# Interface mutations in a minibinder against a cupin domain

The binder covers a surface of a cupin type-2 domain-containing protein from Alphaproteobacteria that is made up of glycine- and proline-rich loops, short stretches of strand and the nonpolar side of a helix.

Target sequence: MKTLVSTLSKSSTDLNEWWEVTPGERFTIRTSVKETGGLYTMIEVTADSRNGVPVHTHANEEEHFIVLEGNVHLTNGDESSTLSTGDSATVKRGTPHAWCNISDSRVRMLIIFSPGHMEEAFRLIGSMDGGDLAAIAESAKSGGSTIVGPPPFENIYSVMSPRPTT

Starting binder, 68 residues: MSDTEKTLEWIKKKRPDVYEKLKKFSEEDLQRLFFQYMLPVYAPGGPGSFKSEAEEKKFLEEFAKVVQ

Here is the predicted structure of the unmutated complex.
Amino acid sequence: MKTLVSTLSKSSTDLNEWWEVTPGERFTIRTSVKETGGLYTMIEVTADSRNGVPVHTHANEEEHFIVLEGNVHLTNGDESSTLSTGDSATVKRGTPHAWCNISDSRVRMLIIFSPGHMEEAFRLIGSMDGGDLAAIAESAKSGGSTIVGPPPFENIYSVMSPRPTT
Amino acid sequence: MSDTEKTLEWIKKKRPDVYEKLKKFSEEDLQRLFFQYMLPVYAPGGPGSFKSEAEEKKFLEEFAKVVQ
Repeated sequence: MKTLVSTLSKSSTDLNEWWEVTPGERFTIRTSVKETGGLYTMIEVTADSRNGVPVHTHANEEEHFIVLEGNVHLTNGDESSTLSTGDSATVKRGTPHAWCNISDSRVRMLIIFSPGHMEEAFRLIGSMDGGDLAAIAESAKSGGSTIVGPPPFENIYSVMSPRPTT
Repeated sequence: MSDTEKTLEWIKKKRPDVYEKLKKFSEEDLQRLFFQYMLPVYAPGGPGSFKSEAEEKKFLEEFAKVVQ
């Protein structure tokens, strides 16, 4: 076979559907937990400059990052690194972690949660107003995530100060 | 009232100096910032998941550094 035909994971309601968490941070479910029999969920995330998540843990999931384009800064326990195109990293179950895009360009990455229990939380968050912090926090908790703190202050805004609006 | 607005009102009451700096941020920047920095302490009805006034003050001091 000369050409691989990409087999996209889809459902009739979620085909190529993207949800926005906050302005500039979007995800889609590439492989559903139903398709894997509970073994994992794979999402694709795109995130603009300065998008990121607070420090959190997953009680039940390990989490695998695979960067498809661009760069993401990952704090993984006591270590921090920038992942670039083609890089991957694994966050073990229970490890506090956060990511942010501290670059000037969009990042595109795959994130795999194994097992796939967090998928329902992502679907709930995707159905919400992106600015509804209370509901987002509750949805994350229902999926077994514990939000433990803000990201390291120096890594997000000291590197990428907001542009003045005047 | 949106969670962004509730958060801004809380900051205005607790740290008017930080609030003045935040007025320069776009709505999109505020949502990104608050998703990352306020979500850990957000309770129904607004920011306020602190065990003590000392913890609240410490959090606000650290948050102030982020916007400077």

All structures and outcomes described here are computed, and none comes from an experiment.

The binder's third helix supplies most of the starting contacts, and its first helix meets target residues Asp132 to Ala134. Each mutant is made from the current lead, initially the starting design, and compared with it. Mutations always refer to binder residues.

## The third helix and its neighbours

Mutant 1 combines Gln31Leu, Phe35Asn and Tyr37Phe. Gln31 touches target Pro23 and Gly131, Phe35 lies against target Val21, Thr22, Gly52, Val53 and Ile136, and Tyr37 meets target Pro150, Pro151 and Tyr157. The set is predicted to weaken binding and is dropped. Asn35 gains a hydrogen bond to the target's Gly130 backbone but keeps only Thr22 of its former partners, while Leu31 loses Gly131 and Phe37 loses Tyr157. A small polar amide probably covers this largely nonpolar patch poorly, although its effect is not isolated.

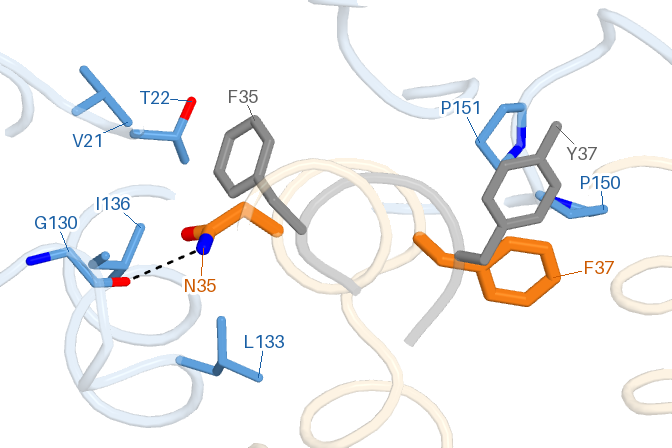
Phe35Asn and Tyr37Phe, with old side chains gray, new ones orange and target residues, including Thr22, Ile136 and Pro150, blue. Here and below, any dashes link polar atoms that lie close in one sampled model; the text follows the consensus of the predictions, so the two can differ.

Mutant 2 pairs Thr4Asn, at a position with no steady target contact, with Phe35Tyr on the patch around target Val21. It is predicted to strengthen binding and becomes the current lead. Tyr35 rests on target Val21, Thr22 and Ile136, and Asn4 grazes target Gly131 and Leu133. Binder Ala43 now reaches target Ile147, and binder Asp3 no longer sits close to the like charge of target Asp132. Keeping a ring on the patch while easing that repulsion may help, but neither mutation can be credited alone.

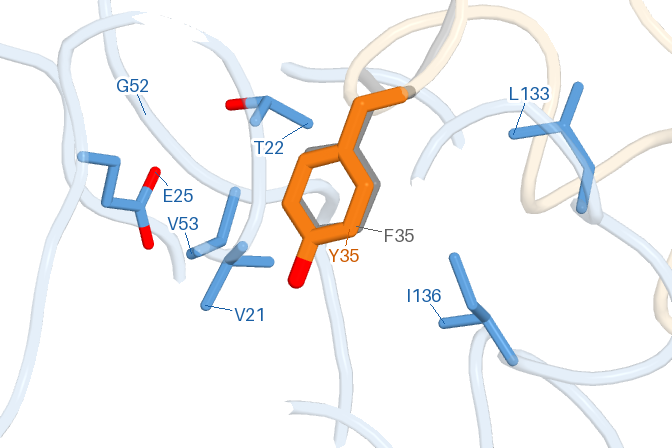
Phe35Tyr beside target Val21, Thr22, Val53 and Ile136.

Mutant 3 carries Met38Glu and Tyr42Asn. Met38 lightly brushes target Leu133, and Tyr42 covers target Leu133 and Ala134. The pair is predicted to be severely damaging and is discarded. No reliable bound arrangement emerges, so new contacts cannot be assigned. A charge and a small amide plausibly make poor partners for the target's nonpolar helix face.

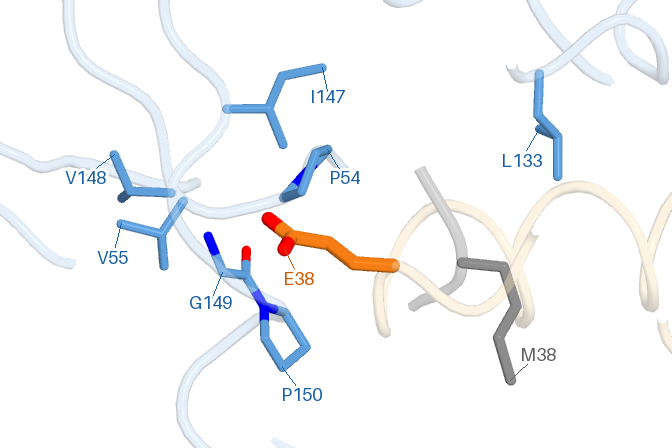
Met38Glu, overlaid on the earlier design's pose, near target Pro54, Leu133 and Ile147.

Mutant 4 introduces Asp3Ser and Tyr37Phe. Asp3 hydrogen-bonds to the target backbone at Leu133 and Ala134, and Tyr37 touches target Pro150, Pro151 and Tyr157. The mutations are predicted to be tolerated, with no clear gain, and the current lead stands. Ser3 bonds to the backbone of target Gly131 and Leu133, while Phe37 keeps both prolines. A short hydrogen-bonding side chain appears sufficient at position 3, and the hydroxyl at position 37 seems dispensable.

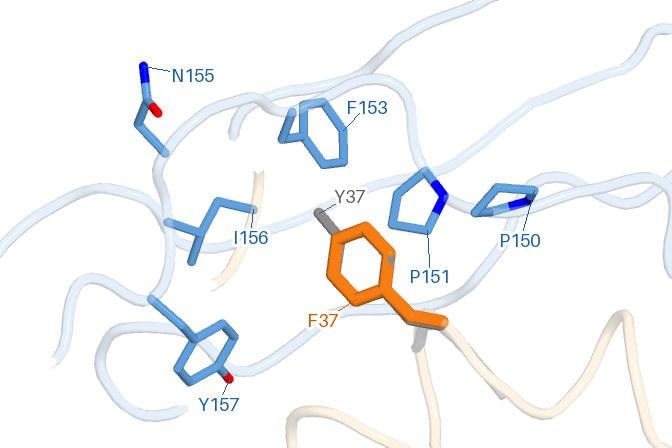
Tyr37Phe with target Pro150, Pro151 and Tyr157.

In mutant 5, the mutations are Asp3Glu, Tyr42Ala and Val66Asn. Asp3 and Tyr42 both engage target Leu133 and Ala134, while Val66 skims target Tyr157 and Ser158. Binding is predicted to weaken sharply, and none is kept. Glu3 loses the backbone hydrogen bonds and lies against negatively charged target Asp132, Ala42 has no steady partner, and Asn66 makes only glancing contacts. Lost anchoring on the target helix and charge repulsion may both contribute.

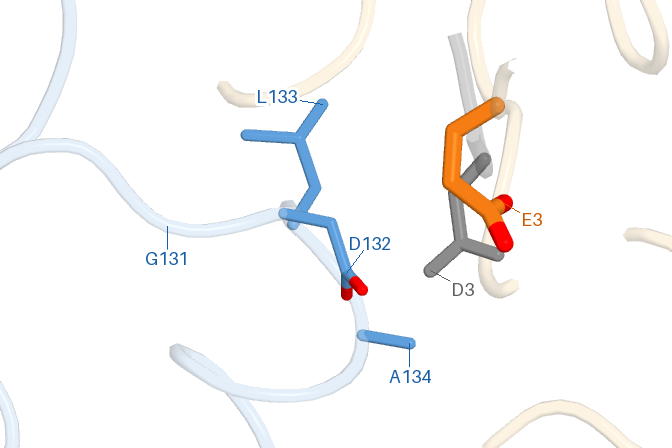
Asp3Glu next to target Gly131, Asp132, Leu133 and Ala134.

Mutant 6 joins Asp29Tyr, at a site without a steady partner, to Tyr42Ile, which replaces the ring over target Leu133 and Ala134. It is predicted to be highly damaging and is set aside. Tyr29 only grazes target Arg163, and Ile42 retains Leu133 alone. The binder shifts, losing hydrogen bonds from its Asp3 and Arg32 to the target backbone at Ala134 and Pro23, respectively. A branched side chain may be a poor substitute for a flat ring, though Tyr29 could also disturb the fit.

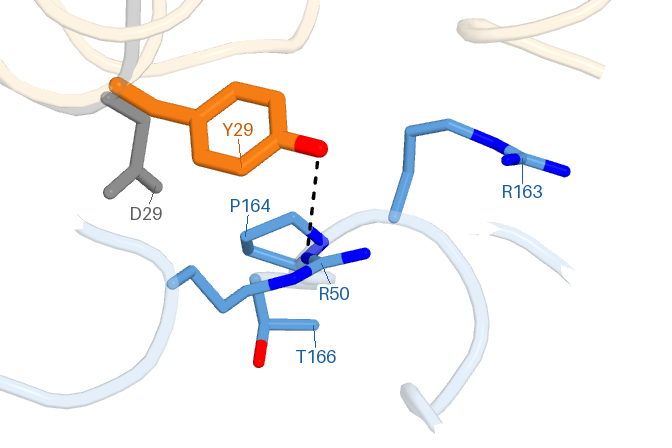
Asp29Tyr near target Arg50 and Arg163.

Mutant 7 contains Asp3Leu, Leu39Lys and Glu62Ala. Asp3 bonds to the target helix backbone, Leu39 sits among target Pro54, Leu133, Ile136, Ala137 and Ile147, and Glu62 has no steady contact. The combination is predicted to weaken binding greatly and is rejected. The binder can no longer be placed with confidence. Likely causes are a charge introduced into a hydrophobic pocket and the loss of side-chain hydrogen bonding at position 3.

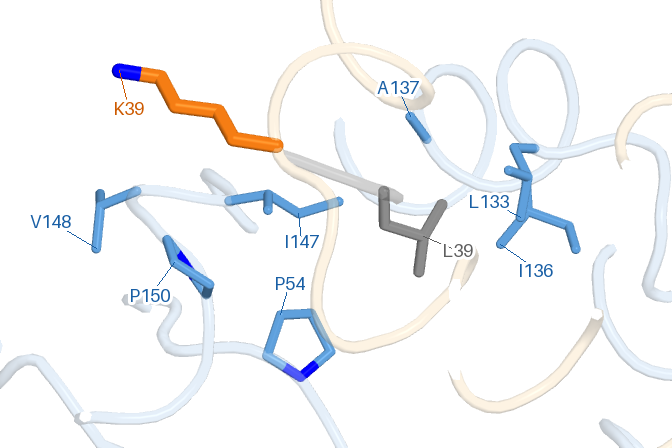
Leu39Lys, overlaid on the earlier design's pose, among target Pro54, Leu133, Ile136 and Ile147.

## Around the target helix at Leu133

Mutant 8 combines Tyr42Trp and Phe63Leu. Tyr42 lies over target Leu133 and Ala134, whereas Phe63 makes no steady target contact. The result is predicted to be severely damaging, so the current lead is unchanged. Trp42 lands on target Val148 and Gly149, binder Asp3 loses its hold on the target helix, and Leu63 stays off the interface. Either the larger ring or altered packing within the binder could cause this rearrangement.

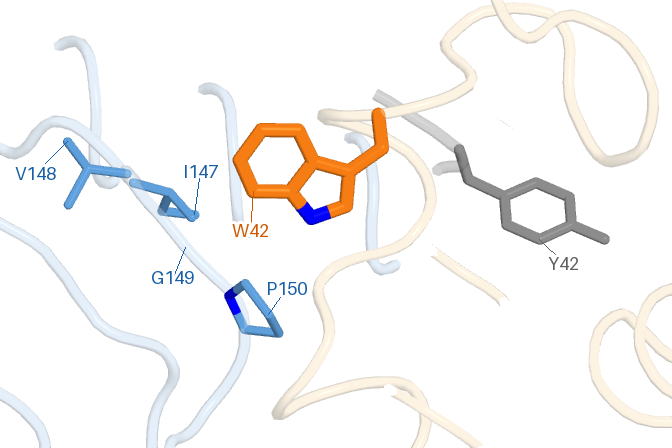
Tyr42Trp near target Val148 and Gly149, with the old binder overlaid on the new pose.

Mutant 9 combines Ser2Asn, Lys13Glu and Tyr42Trp. Ser2 brushes target Gly131, Lys13 has no steady partner, and Tyr42 covers target Leu133 and Ala134. This set is predicted to be advantageous, and all three mutations enter the current lead. Trp42 stays on Leu133 and Ala134, Asn2 settles against Gly131, and Glu13 remains out of contact. Binder Asp3 and Asn4 gain backbone-to-backbone hydrogen bonds with target Gly131, which may explain the improvement. Tryptophan can evidently fit, suggesting that Phe63Leu, or the absence of these companion mutations, matters in mutant 8.

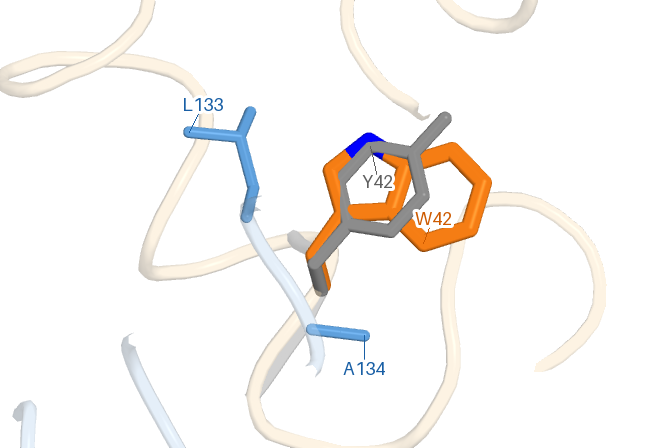
Tyr42Trp with target Leu133 and Ala134.

Mutant 10 makes Asn2Phe, at the contact with target Gly131, and Leu30Tyr, away from steady target contact. It is predicted to weaken binding and is not retained. Phe2 reaches target Thr22, Leu133 and Ile136, while Tyr30 finds no partner. Binder Asp3 loses its hydrogen bonds to target Leu133 and Ala134, so the added nonpolar contact seems to displace a more useful polar anchor.

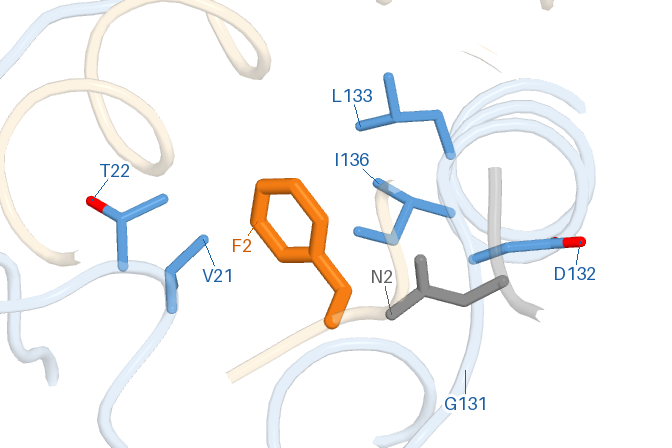
Asn2Phe near target Thr22, Leu133 and Ile136, with the old binder overlaid on the new pose.

## The target strand at Ile147 and the surrounding loops

Mutant 11 carries Pro40Val and Ala43Leu. Pro40 nestles against target Pro54, Ile147, Gly149 and Pro150, and Ala43 touches target Ile147. A large loss of binding is predicted, and the pair is dropped. Neither new side chain keeps a steady contact, and binder Asn2 and Asn4 lose contacts with target Gly131. This closely fitted stretch probably needs compact residues, and replacing proline may also change the shape of the helix.

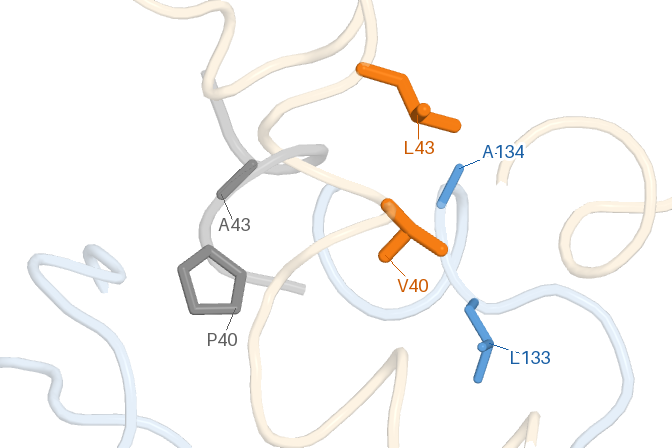
Pro40Val and Ala43Leu with target Leu133 and Ala134, the old binder overlaid on the new pose.

Mutant 12 introduces Thr7Ser and Pro44Lys, replacing two residues that lack steady target contacts. It is predicted to strengthen binding and takes over as the current lead. Ser7 remains off the interface, and Lys44 only skims target Val148. Elsewhere, binder Asp29 gains a salt bridge with target Arg163 and binder Glu62 meets target Phe153, although binder Arg32 also approaches the like charge of Arg163. Contacts at the mutated sites do not explain the gain; removing a helical proline may let the binder settle differently.

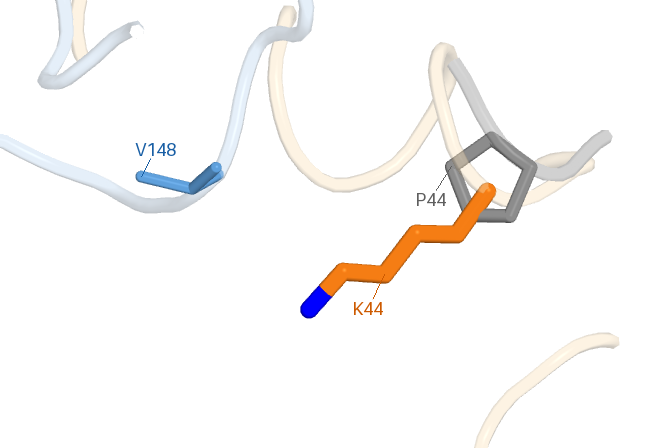
Pro44Lys beside target Val148.

Mutant 13 pairs Glu28Phe with Tyr35Leu. Glu28 touches target Pro23, and Tyr35 covers target Val21, Thr22, Val53 and Ile136. The pair is predicted to be tolerated but is not carried forward. Phe28 keeps the Pro23 contact, while Leu35 holds only Thr22. Given the asparagine in mutant 1, nonpolar character may matter more at position 35 than an aromatic ring.

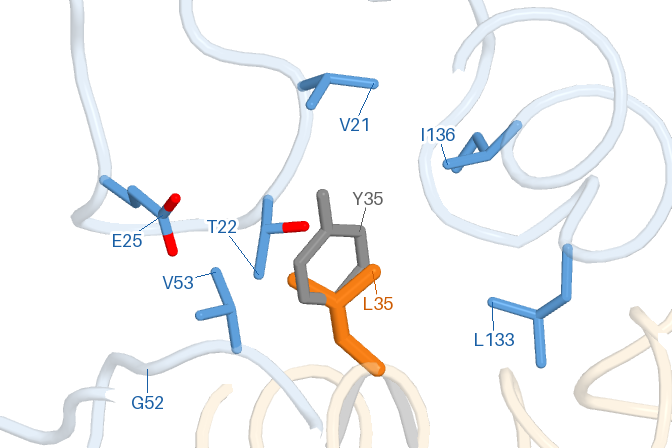
Tyr35Leu with target Val21, Thr22, Val53 and Ile136.

In mutant 14, Ala43Thr alters the contact with target Ile147, and Lys44Arg the light touch on target Val148. Together they are predicted to be damaging, and the current lead stays. Thr43 still meets Ile147, but Arg44 has no steady partner, and binder Lys24, Val66 and Gln68 lose contacts with the target loop spanning Val159 to Pro162. Threonine's branched side chain may fit the helix less well, though local contacts leave the cause unclear.

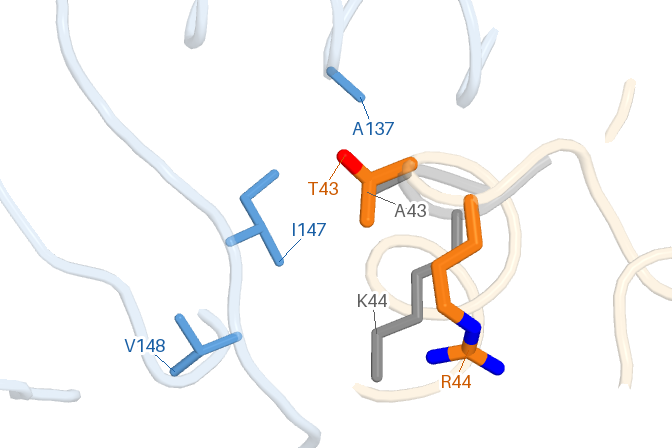
Ala43Thr and Lys44Arg near target Ala137, Ile147 and Val148.

Mutant 15 removes two negative charges through Glu28Ser and Glu62Ala, where the glutamates touch target Pro23 and Phe153, respectively. Predicted binding is essentially unchanged, and neither mutation is adopted. Ser28 still reaches Pro23, Ala62 loses its contact, and binder Val66 and Gln68 lose backbone hydrogen bonds to target Met160. These peripheral interactions appear to contribute little.

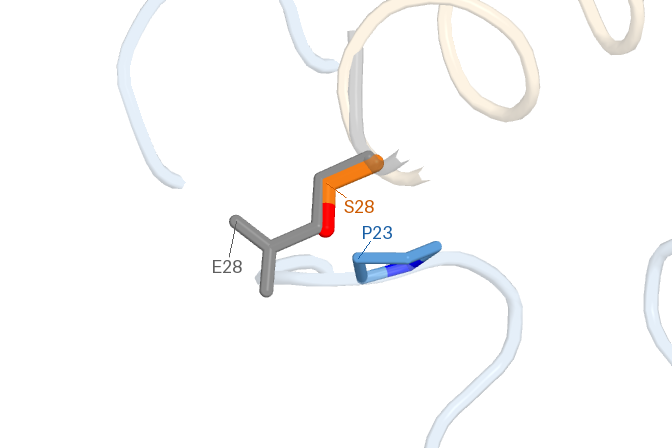
Glu28Ser beside target Pro23.

Mutant 16 comprises Tyr35Phe, Trp42Tyr and Gly48Asp. Tyr35 covers the patch around target Val21, Trp42 lies on target Leu133 and Ala134, and Gly48 sits in a loop without steady target contact. The set is predicted to be tolerated, leaving the current lead in place. Both rings keep the same partners, and Asp48 gains none. Because the starting rings return at no evident cost, the gains in mutants 2 and 9 may owe something to their other mutations.

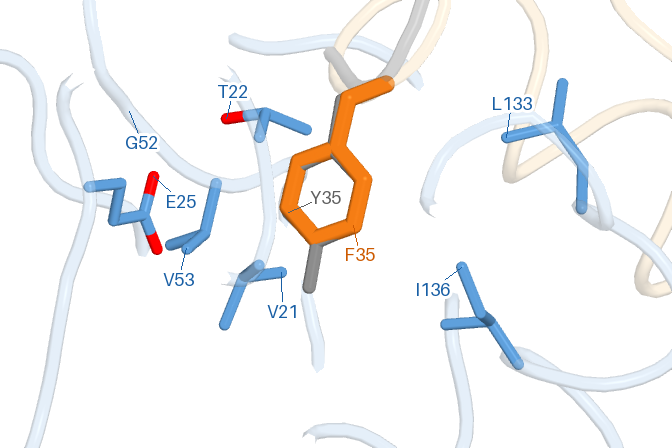
Tyr35Phe among target Val21, Thr22, Val53 and Ile136.

## The interface as a whole

The best design is mutant 12, which carries Ser2Asn, Thr4Asn, Thr7Ser, Lys13Glu, Phe35Tyr, Tyr42Trp and Pro44Lys. It is predicted to bind far better than the starting design, and its interface is modelled with confidence.

Final sequence: MNDNEKSLEWIKEKRPDVYEKLKKFSEEDLQRLFYQYMLPVWAKGGPGSFKSEAEEKKFLEEFAKVVQ

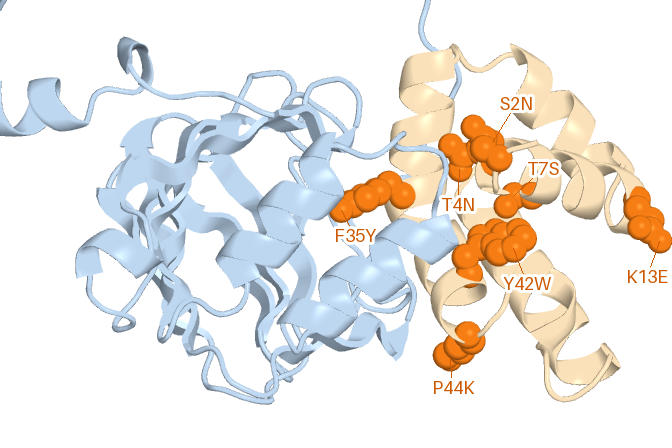
The whole final complex, with the target pale blue, the binder pale orange and side chains that differ from the start as orange spheres.

The predictions favor a nonpolar core on the binder's third helix, although every mutant changes several residues and individual preferences are therefore inferred. The core has leucine at position 39 in the pocket between target Pro54 and Ile136, with compact Pro40 and Ala43 against target Ile147. It is flanked by tyrosine or tryptophan at 42 over target Leu133 and Ala134, tyrosine, phenylalanine or leucine at 35, and an aromatic ring at 37 on target Pro150 and Pro151.

At the binder's N-terminus, they favor a short hydrogen-bonding residue at position 3, aspartate or serine, facing the backbone at the start of the target helix, with asparagines at 2 and 4 beside target Gly131. Binder positions 28, 48 and 62 appear permissive. The changes to avoid, on these predictions, are charges at 38 or 39, a small polar residue at 35, nonaromatic residues at 42, bulkier or branched residues at 40 and 43, and any substitution that pulls position 3 away from the target backbone.